# Designing a nanobody against a Staphylococcus late competence protein

Target, a late competence protein from Staphylococcus (possibly one domain): MKLLFKNIFDKAIHENVTDVHFIPNQNKVKIKFRKKAFLVTVETIETNTYKKLLTYMKYQAGLDVSKHNAAQSGRYAYKLKQLYYLRISTLPLSLGYESCVVRIIPQYFQKQQKFKVSINYSN

Starting nanobody, numbered sequentially: QVQLVESGGGSVQAGGSLRLSCAASGNISNFAFMGWFRQGPGKEREGVASIVIEDRITYYTDSVKGRFTISQDNAKNTIYLQMNSLKPEDTAMYFCAGIYDASDDDDEYGPKHYWGRGTQVTVSS

Predicted starting complex, target first:
Amino acid sequence: MKLLFKNIFDKAIHENVTDVHFIPNQNKVKIKFRKKAFLVTVETIETNTYKKLLTYMKYQAGLDVSKHNAAQSGRYAYKLKQLYYLRISTLPLSLGYESCVVRIIPQYFQKQQKFKVSINYSN
Amino acid sequence: QVQLVESGGGSVQAGGSLRLSCAASGNISNFAFMGWFRQGPGKEREGVASIVIEDRITYYTDSVKGRFTISQDNAKNTIYLQMNSLKPEDTAMYFCAGIYDASDDDDEYGPKHYWGRGTQVTVSS
């Protein structure tokens, strides 16, 4: 799963993607990249592959990997050439499926602005 | 910050119908995903129906398939839950929720989930 995660998110980062969407549909999961106003389907993976990838992402973000019926949000500090903050948000669907949205935030950009860096976990 | 406000709950006899509304204070196209959740007395909260806002792909828990329909009206920034053939086991507090995906950010690091305060649905036998 680490290699699949890296392939998706390294590409997203190099393409200046702000959000990655995982949308289950039938027996497949669409992966979409948010590029400004547009969502673009970039890949489709098998549902079983997605379940393993989602478990990996939950583990990295400190989420409960055993919960499939709760909304969860967490973050993962991902290092590439620079540090990126990945906010991972899940929402349950029917039949044990979950949607997932990952927001990619360049931490260097946040650090350079340096105003009231407000990492707000308190909702 | 976006608010979600549910309405349309109430009491109805079994076999009846209700339509729930969830109005967003902002543009619902900024949500990746929205849905309806419910919590009955002494039960855990469960997903009922969900929609992918851009694609309009819908999902339903098995117990409501064929009876409930989720829909969206982007002009009114609202999602709906049409509930037909209501049963006593549908009695619950119904919540609207979604994952927000707008790049305009007063708070880039804030939670991406928004929840309404809920609307009560009571179905008597």
């Amino acid at each position: 799963m680490k290699l699949l995660f890296k392939n998706i998110f390294d590409k997203a980062i190099h393409e200046n993607v702000t959000d990655v969407h995982f949308i289950p549909n039938q027996n497949k999961v669409k992966i979409k990249f948010r590029k400004k106003a547009f969502l673009v389907t970039v890949e489709t993976i098998e549902t079983n592959t997605y379940k393993k990838l989602l478990t990996y992402m939950k583990y990295q973000a400190g989420l409960d990997v055993s919960k499939h019926n709760a909304a969860q949000s967490g973050r993962y500090a991902y290092k590439l050439k620079q540090l990126y903050y990945l906010r991972i948000s899940t929402l349950p669907l029917s039949l044990g499926y979950e949607s997932c949205v990952v927001r990619i935030i360049p931490q260097y950009f946040q650090k350079q602005q340096k105003f009231k860096v407000s990492i707000n976990y308190s909702n | 910050q976006v608010q979600l406000v549910e309405s349309g709950g109430g009491s109805v006899q079994a076999g009846g119908s209700l339509r729930l509304s969830c109005a967003a204070s902002g543009n619902i196209s900024n949500f990746a995903f929205m849905g309806w959740f419910r919590q009955g007395p002494g039960k855990e909260r469960e997903g009922v129906a969900s929609i992918v806002i851009e694609d309009r792909i819908t999902y339903y828990t098995d117990s409501v398939k064929g009876r409930f329909t989720i829909s969206q009206d982007n002009a009114k920034n609202t999602i709906y839950l049409q509930m037909n053939s209501l049963k006593p086991e549908d009695t619950a507090m119904y919540f609207c929720a979604g994952i927000y995906d707008a790049s305009d950010d007063d708070d880039e690091y804030g939670p991406k989930h928004y929840w309404g305060r809920g609307t009560q649905v009571t179905v008597s036998s």

Nothing was measured in the lab, so every structure and outcome here is a computed prediction.

## CDR2 and neighbouring loops

The first mutant combined E54D and A102R. Binder Glu54 had formed a salt bridge with target Lys32 and packed against Leu39, while Ala102 made a backbone hydrogen bond to target Arg103. With these swaps, the binder likely ranked above the starting design, and it became the parent sequence. Asp54 kept both contacts, whereas Arg102 only grazed target Lys36 and Arg103, so the contacts did not explain the gain.

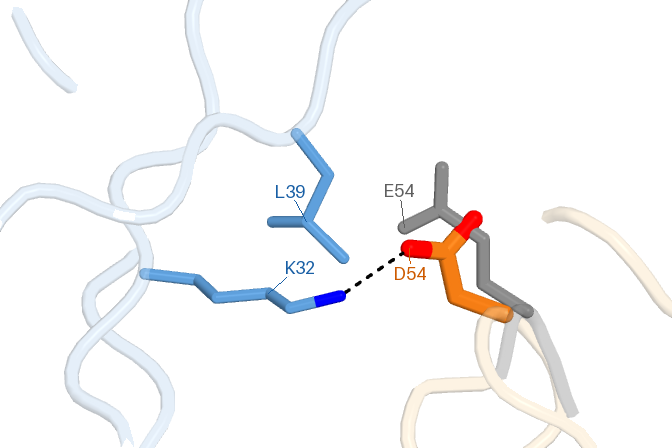
E54D beside target Lys32 and Leu39, with the old side chain gray, the new one orange and target residues blue. Dashes in these pictures mark polar contacts in a single prediction; the discussion ignores those that don't recur across predictions.

Next came A32K, Y59L and G110S. Binder Ala32 had rested on target His21, Tyr59 had hydrogen-bonded to the target's Pro24 backbone and packed on Leu93, and Gly110 had brushed target Arg87. Following these swaps, the nanobody was predicted to bind far more weakly. No reliable pose emerged. Leucine lacks tyrosine's hydroxyl and lysine may have crowded the alanine's spot, but the effects could not be separated.

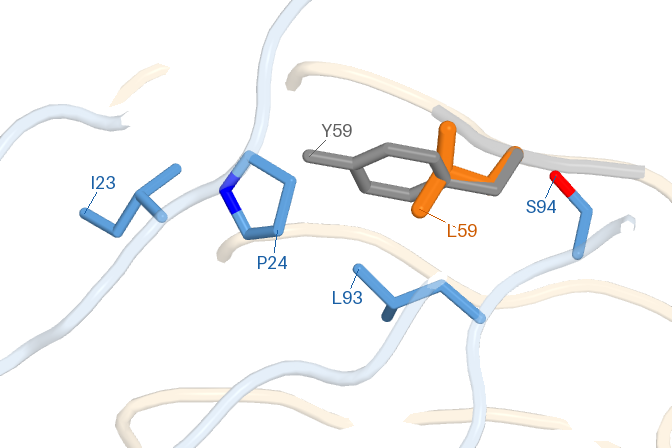
Y59L overlaid on the parent's pose, near target Pro24 and Leu93.

I57L, Y59E and R102Y changed binder Ile57, which lay against target Asn25, along with Tyr59 and the loosely engaged Arg102. Modelled recognition of the target was much poorer than in the parent sequence. The complex could not be placed confidently. A carboxylate beside the target's greasy Leu93 was one plausible cost.

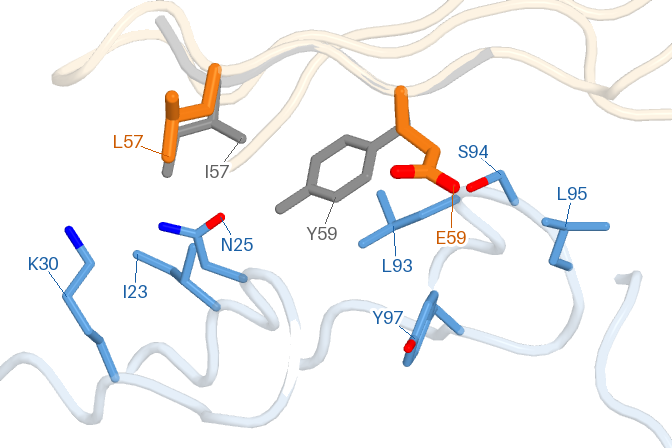
Y59E and I57L overlaid on the parent's pose, near target Asn25, Leu93 and Tyr97.

Another mutant carried Y59K, I99P and R102G. Besides Tyr59 and Arg102, it replaced binder Ile99, which had packed across target Ser89, Thr90, Leu91 and Val101. In their presence, predicted binding appeared greatly diminished, without a dependable pose. Proline may have distorted CDR3 while two hydrophobic contacts were being given up.

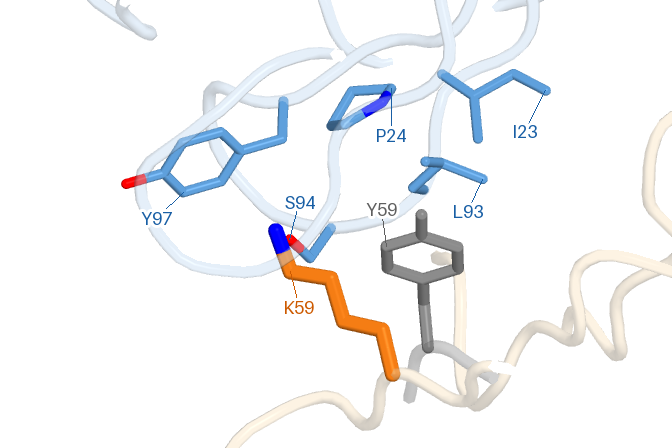
Y59K near target Pro24, Leu93 and Tyr97.

V52L and S103W enlarged binder Val52, which sat on target Ile23, and binder Ser103, which skimmed target Arg103. The short version: likely much worse binding. The model found no convincing arrangement, perhaps because one or both sites lacked room.

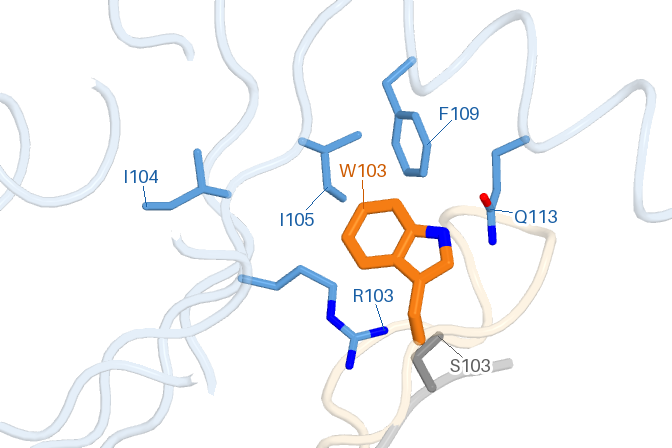
S103W near target Arg103, Ile105 and Phe109.

D54E and Y59F restored the binder's longer acid opposite target Lys32 and removed the hydroxyl facing the target's Pro24 backbone. As a result, predicted affinity was lost. Phe59 packed on target Pro24 and Leu93 without the hydrogen bond. Glu54 retained only its contact with target Leu39, and binder Asp55 lost a salt bridge to target Lys30. Any of these polar losses could have mattered.

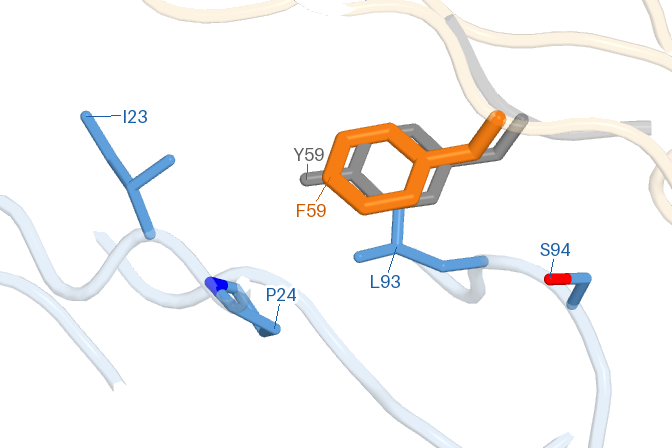
Y59F near target Pro24 and Leu93.

## CDR3 and CDR1 against the target's strands

K112F and H113A altered the end of CDR3. Binder Lys112 had packed on target Arg87, while His113 touched target Ala71, Gln72, Ser73 and Ser89 and hydrogen-bonded to the Thr90 backbone. With this pair, the binder likely ranked far below the parent sequence. No trustworthy pose remained; alanine presumably could not replace such a well-connected ring.

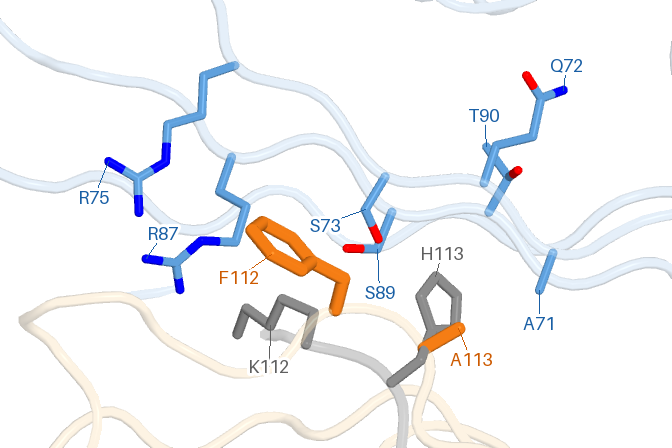
K112F and H113A near target Ser73, Arg87, Ser89 and Thr90.

F33N, D54M and D101E came together. Binder Phe33 had covered target Ile23, Ser99 and Val101, and Asp54 had paired with target Lys32. Binder Asp101 had hydrogen-bonded to target His21 and salt-bridged Arg34, but sat near the like-charged Asp19. Following these swaps, the nanobody was expected to bind more weakly. Asn33 hydrogen-bonded to target Ser99, and Glu101 kept the aspartate's contacts while adding a backbone bond to target Arg103. Met54 could not form the salt bridge, which, with the lost aromatic packing, may have outweighed those additions.

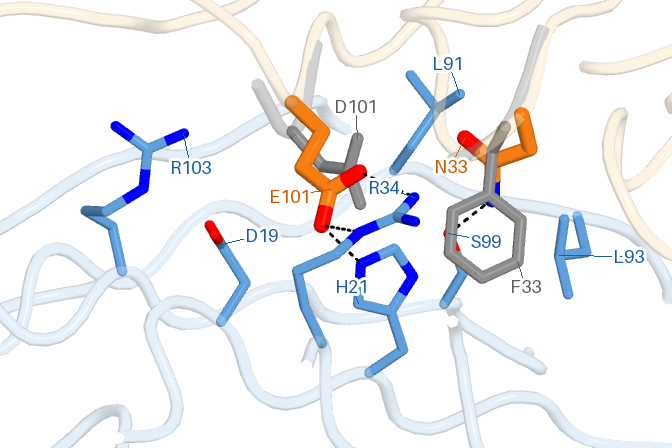
D101E and F33N near target Asp19, His21, Arg34 and Ser99.

F33T, D101G and R102A shrank three binder residues: Phe33 over target Ser99, Asp101 by target Asp19 and Arg34, and Arg102 at the edge of the interface. Predicted recognition improved over the parent sequence, and this mutant took its place. Thr33 hydrogen-bonded to target Ser99 and packed on Leu93. Gly101 made backbone hydrogen bonds to target His21 and Arg34, while Ala102 packed on Arg34 and regained its bond to target Arg103. Binder Ser29 and Ser103 also gained contacts. Smaller residues probably let the loop settle closer, with no acid facing target Asp19, though no single swap could be credited.

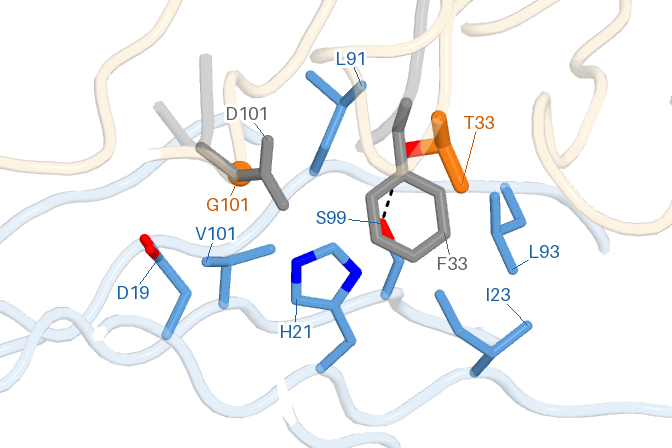
F33T and D101G near target Asp19, His21, Leu93 and Ser99.

G101D and H113A replaced the binder glycine bonded to target His21 and Arg34 and the histidine bonded to target Thr90. In their presence, modelled binding appeared diminished. Asp101 recovered its salt bridge to target Arg34 but again sat near Asp19, and Ala113 hardly reached the target. Both charge repulsion and lost packing were plausible causes.

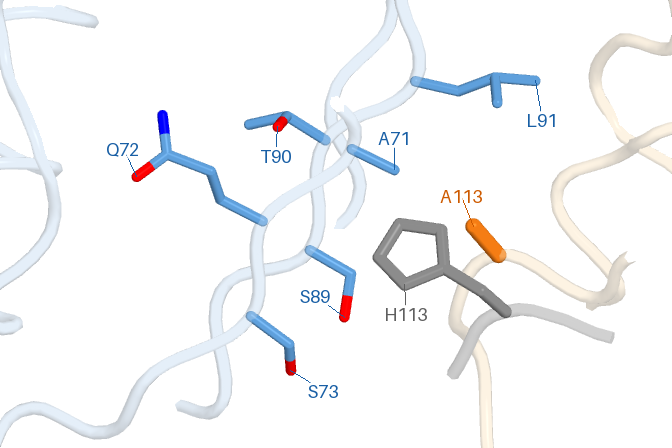
H113A near target Ala71, Ser89, Thr90 and Leu91.

## The CDR2 and CDR3 contact patches

Y59F and G101A were small changes to binder residues that hydrogen-bonded to target Pro24 and to target His21 and Arg34, respectively. In short, binding was likely worse. Phe59 packed on target Pro24, Leu93 and Tyr97, Ala101 made only glancing contacts, and those hydrogen bonds disappeared. Even a methyl group may have held CDR3 away, though the missing hydroxyl could also have been responsible.

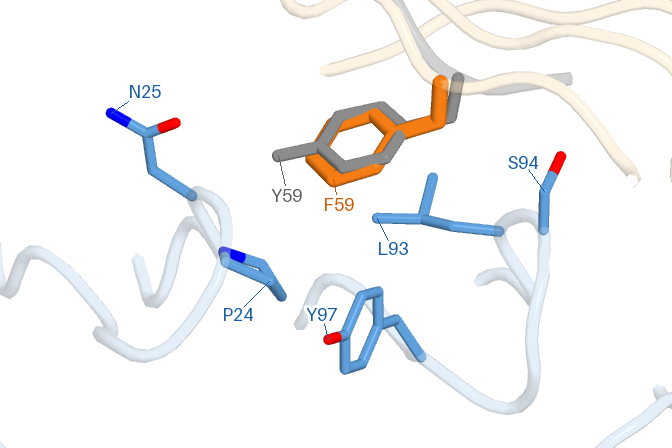
Y59F near target Pro24, Leu93 and Tyr97.

Y59L and S103G removed the binder's tyrosine from target Pro24 and Leu93 and its serine from target Thr18. Much of the predicted affinity was lost as a result, and no credible pose was found. This fitted a need for Tyr59, although it was never swapped alone.

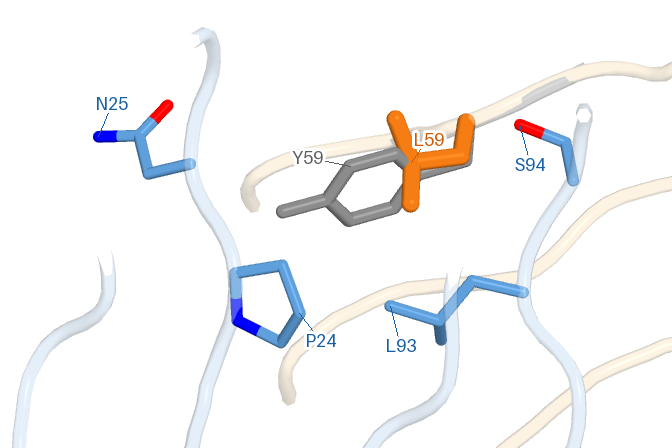
Y59L overlaid on the parent's pose, near target Pro24 and Leu93.

G98D, Y100E and G101D put three acids into CDR3. Binder Gly98 and Tyr100 had only grazed target Leu91 and Val101, respectively, while Gly101 bonded to target His21 and Arg34. With these swaps, the binder likely ranked below the parent sequence. It docked differently: Asp98 paired with target Arg34, Glu100 with target Arg34 and Arg103, and Asp101 made little contact. Glu100 also lay near target Asp19, and the new salt bridges apparently did not make up for the original fit.

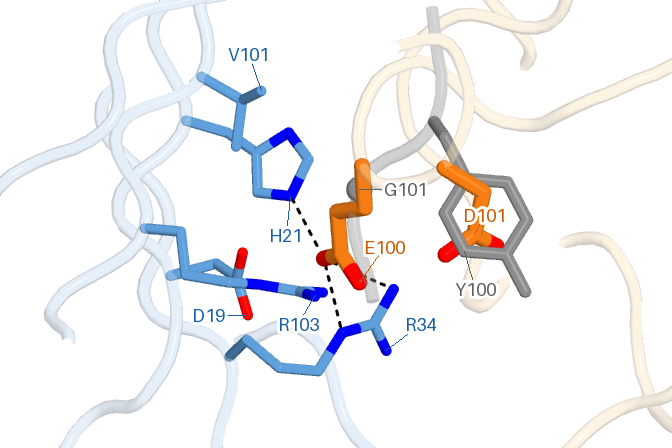
Y100E and G101D near target Asp19, His21, Arg34 and Arg103.

S50R and I99N changed binder Ser50, which had touched target Leu93, and Ile99, which had lain on target Leu91 and Val101. Following these swaps, the nanobody was predicted to bind much more weakly, with no reliable pose. A bulky charge and a polar amide probably suited these hydrophobic surfaces poorly.

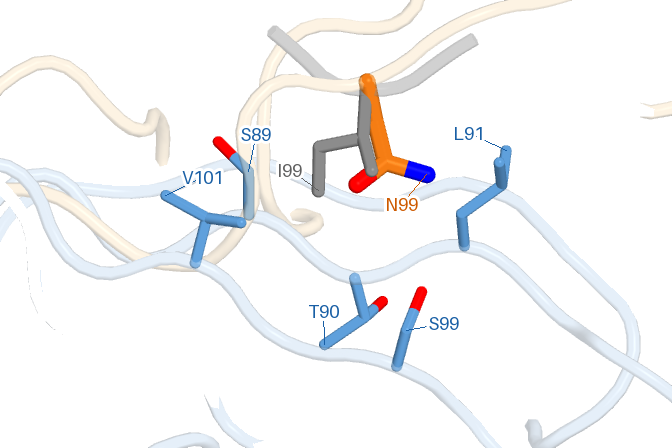
I99N overlaid on the parent's pose, near target Leu91 and Val101.

V52T and D54E involved the binder's valine on target Ile23 and its aspartate at target Lys32 and Leu39. Computed recognition was improved over the parent sequence, and both swaps were kept. Thr52, similar in shape to valine, still packed on Ile23, and Glu54 held both contacts. These unchanged contacts offered no explanation for the gain.

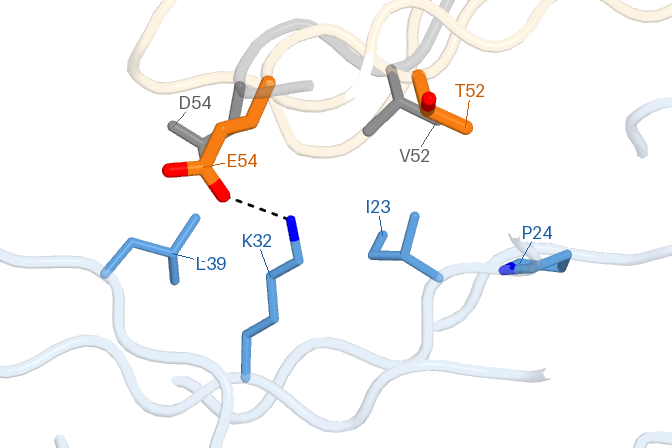
D54E and V52T near target Ile23, Lys32 and Leu39.

I57L and G98D replaced binder Ile57, against target Asn25, and Gly98, just touching target Leu91. In their presence, predicted binding appeared sharply diminished. The pose shifted, Leu57 only brushed the target, Asp98 found no stable partner, and binder Thr33 lost its contacts with target Leu93 and Ser99. An unpaired charge in a tight spot may have pushed the binder aside.

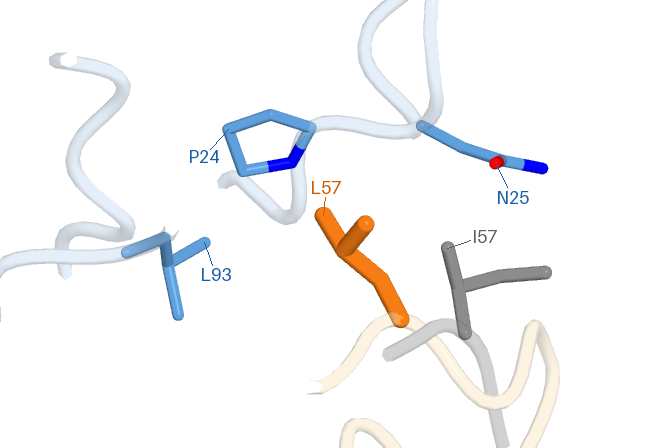
I57L near target Pro24, Asn25 and Leu93.

## What the target wants

The best design was the V52T and D54E mutant: QVQLVESGGGSVQAGGSLRLSCAASGNISNFATMGWFRQGPGKEREGVASITIEDRITYYTDSVKGRFTISQDNAKNTIYLQMNSLKPEDTAMYFCAGIYGASDDDDEYGPKHYWGRGTQVTVSS

It ranked far above the start in predicted binding, with a confidently modelled interface. Positions 54 and 102 had returned to their original residues, leaving F33T, V52T and D101G as the net changes.

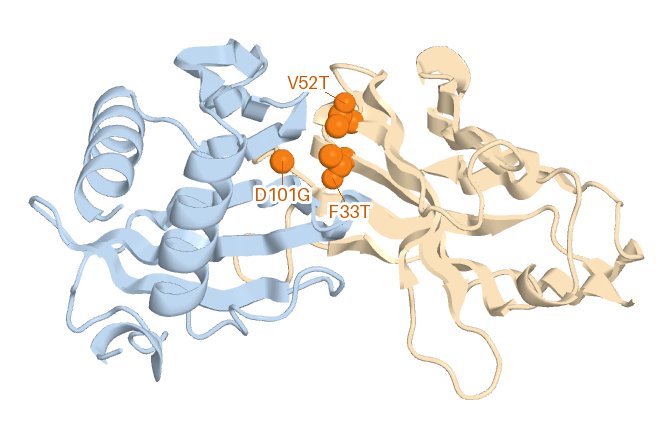
The final complex, with the target pale blue, the binder pale orange and side chains differing from the start as orange spheres.

Although the swaps were always tested in groups, the predictions favored a consistent pattern. The target's Leu91, Pro92 and Val101 suited hydrophobic binder residues, namely Ile99 and framework Phe37. Binder Tyr59 supplied a ring and a hydroxyl at target Pro24, and His113 supplied packing and a hydrogen bond at target Thr90. Acids at binder positions 54 and 55 complemented target Lys30 and Lys32, with either aspartate or glutamate workable at 54.

Elsewhere, the predictions favored small binder residues: Thr33 at target Ser99, Thr52 at target Ile23, and Gly101 and Ala102 bringing their backbone up to target His21, Arg34 and Arg103. They argued against replacing binder Tyr59, Ile99 or His113, adding bulk at binder positions 50, 52 or 103, and placing acids at binder position 98 or near target Asp19.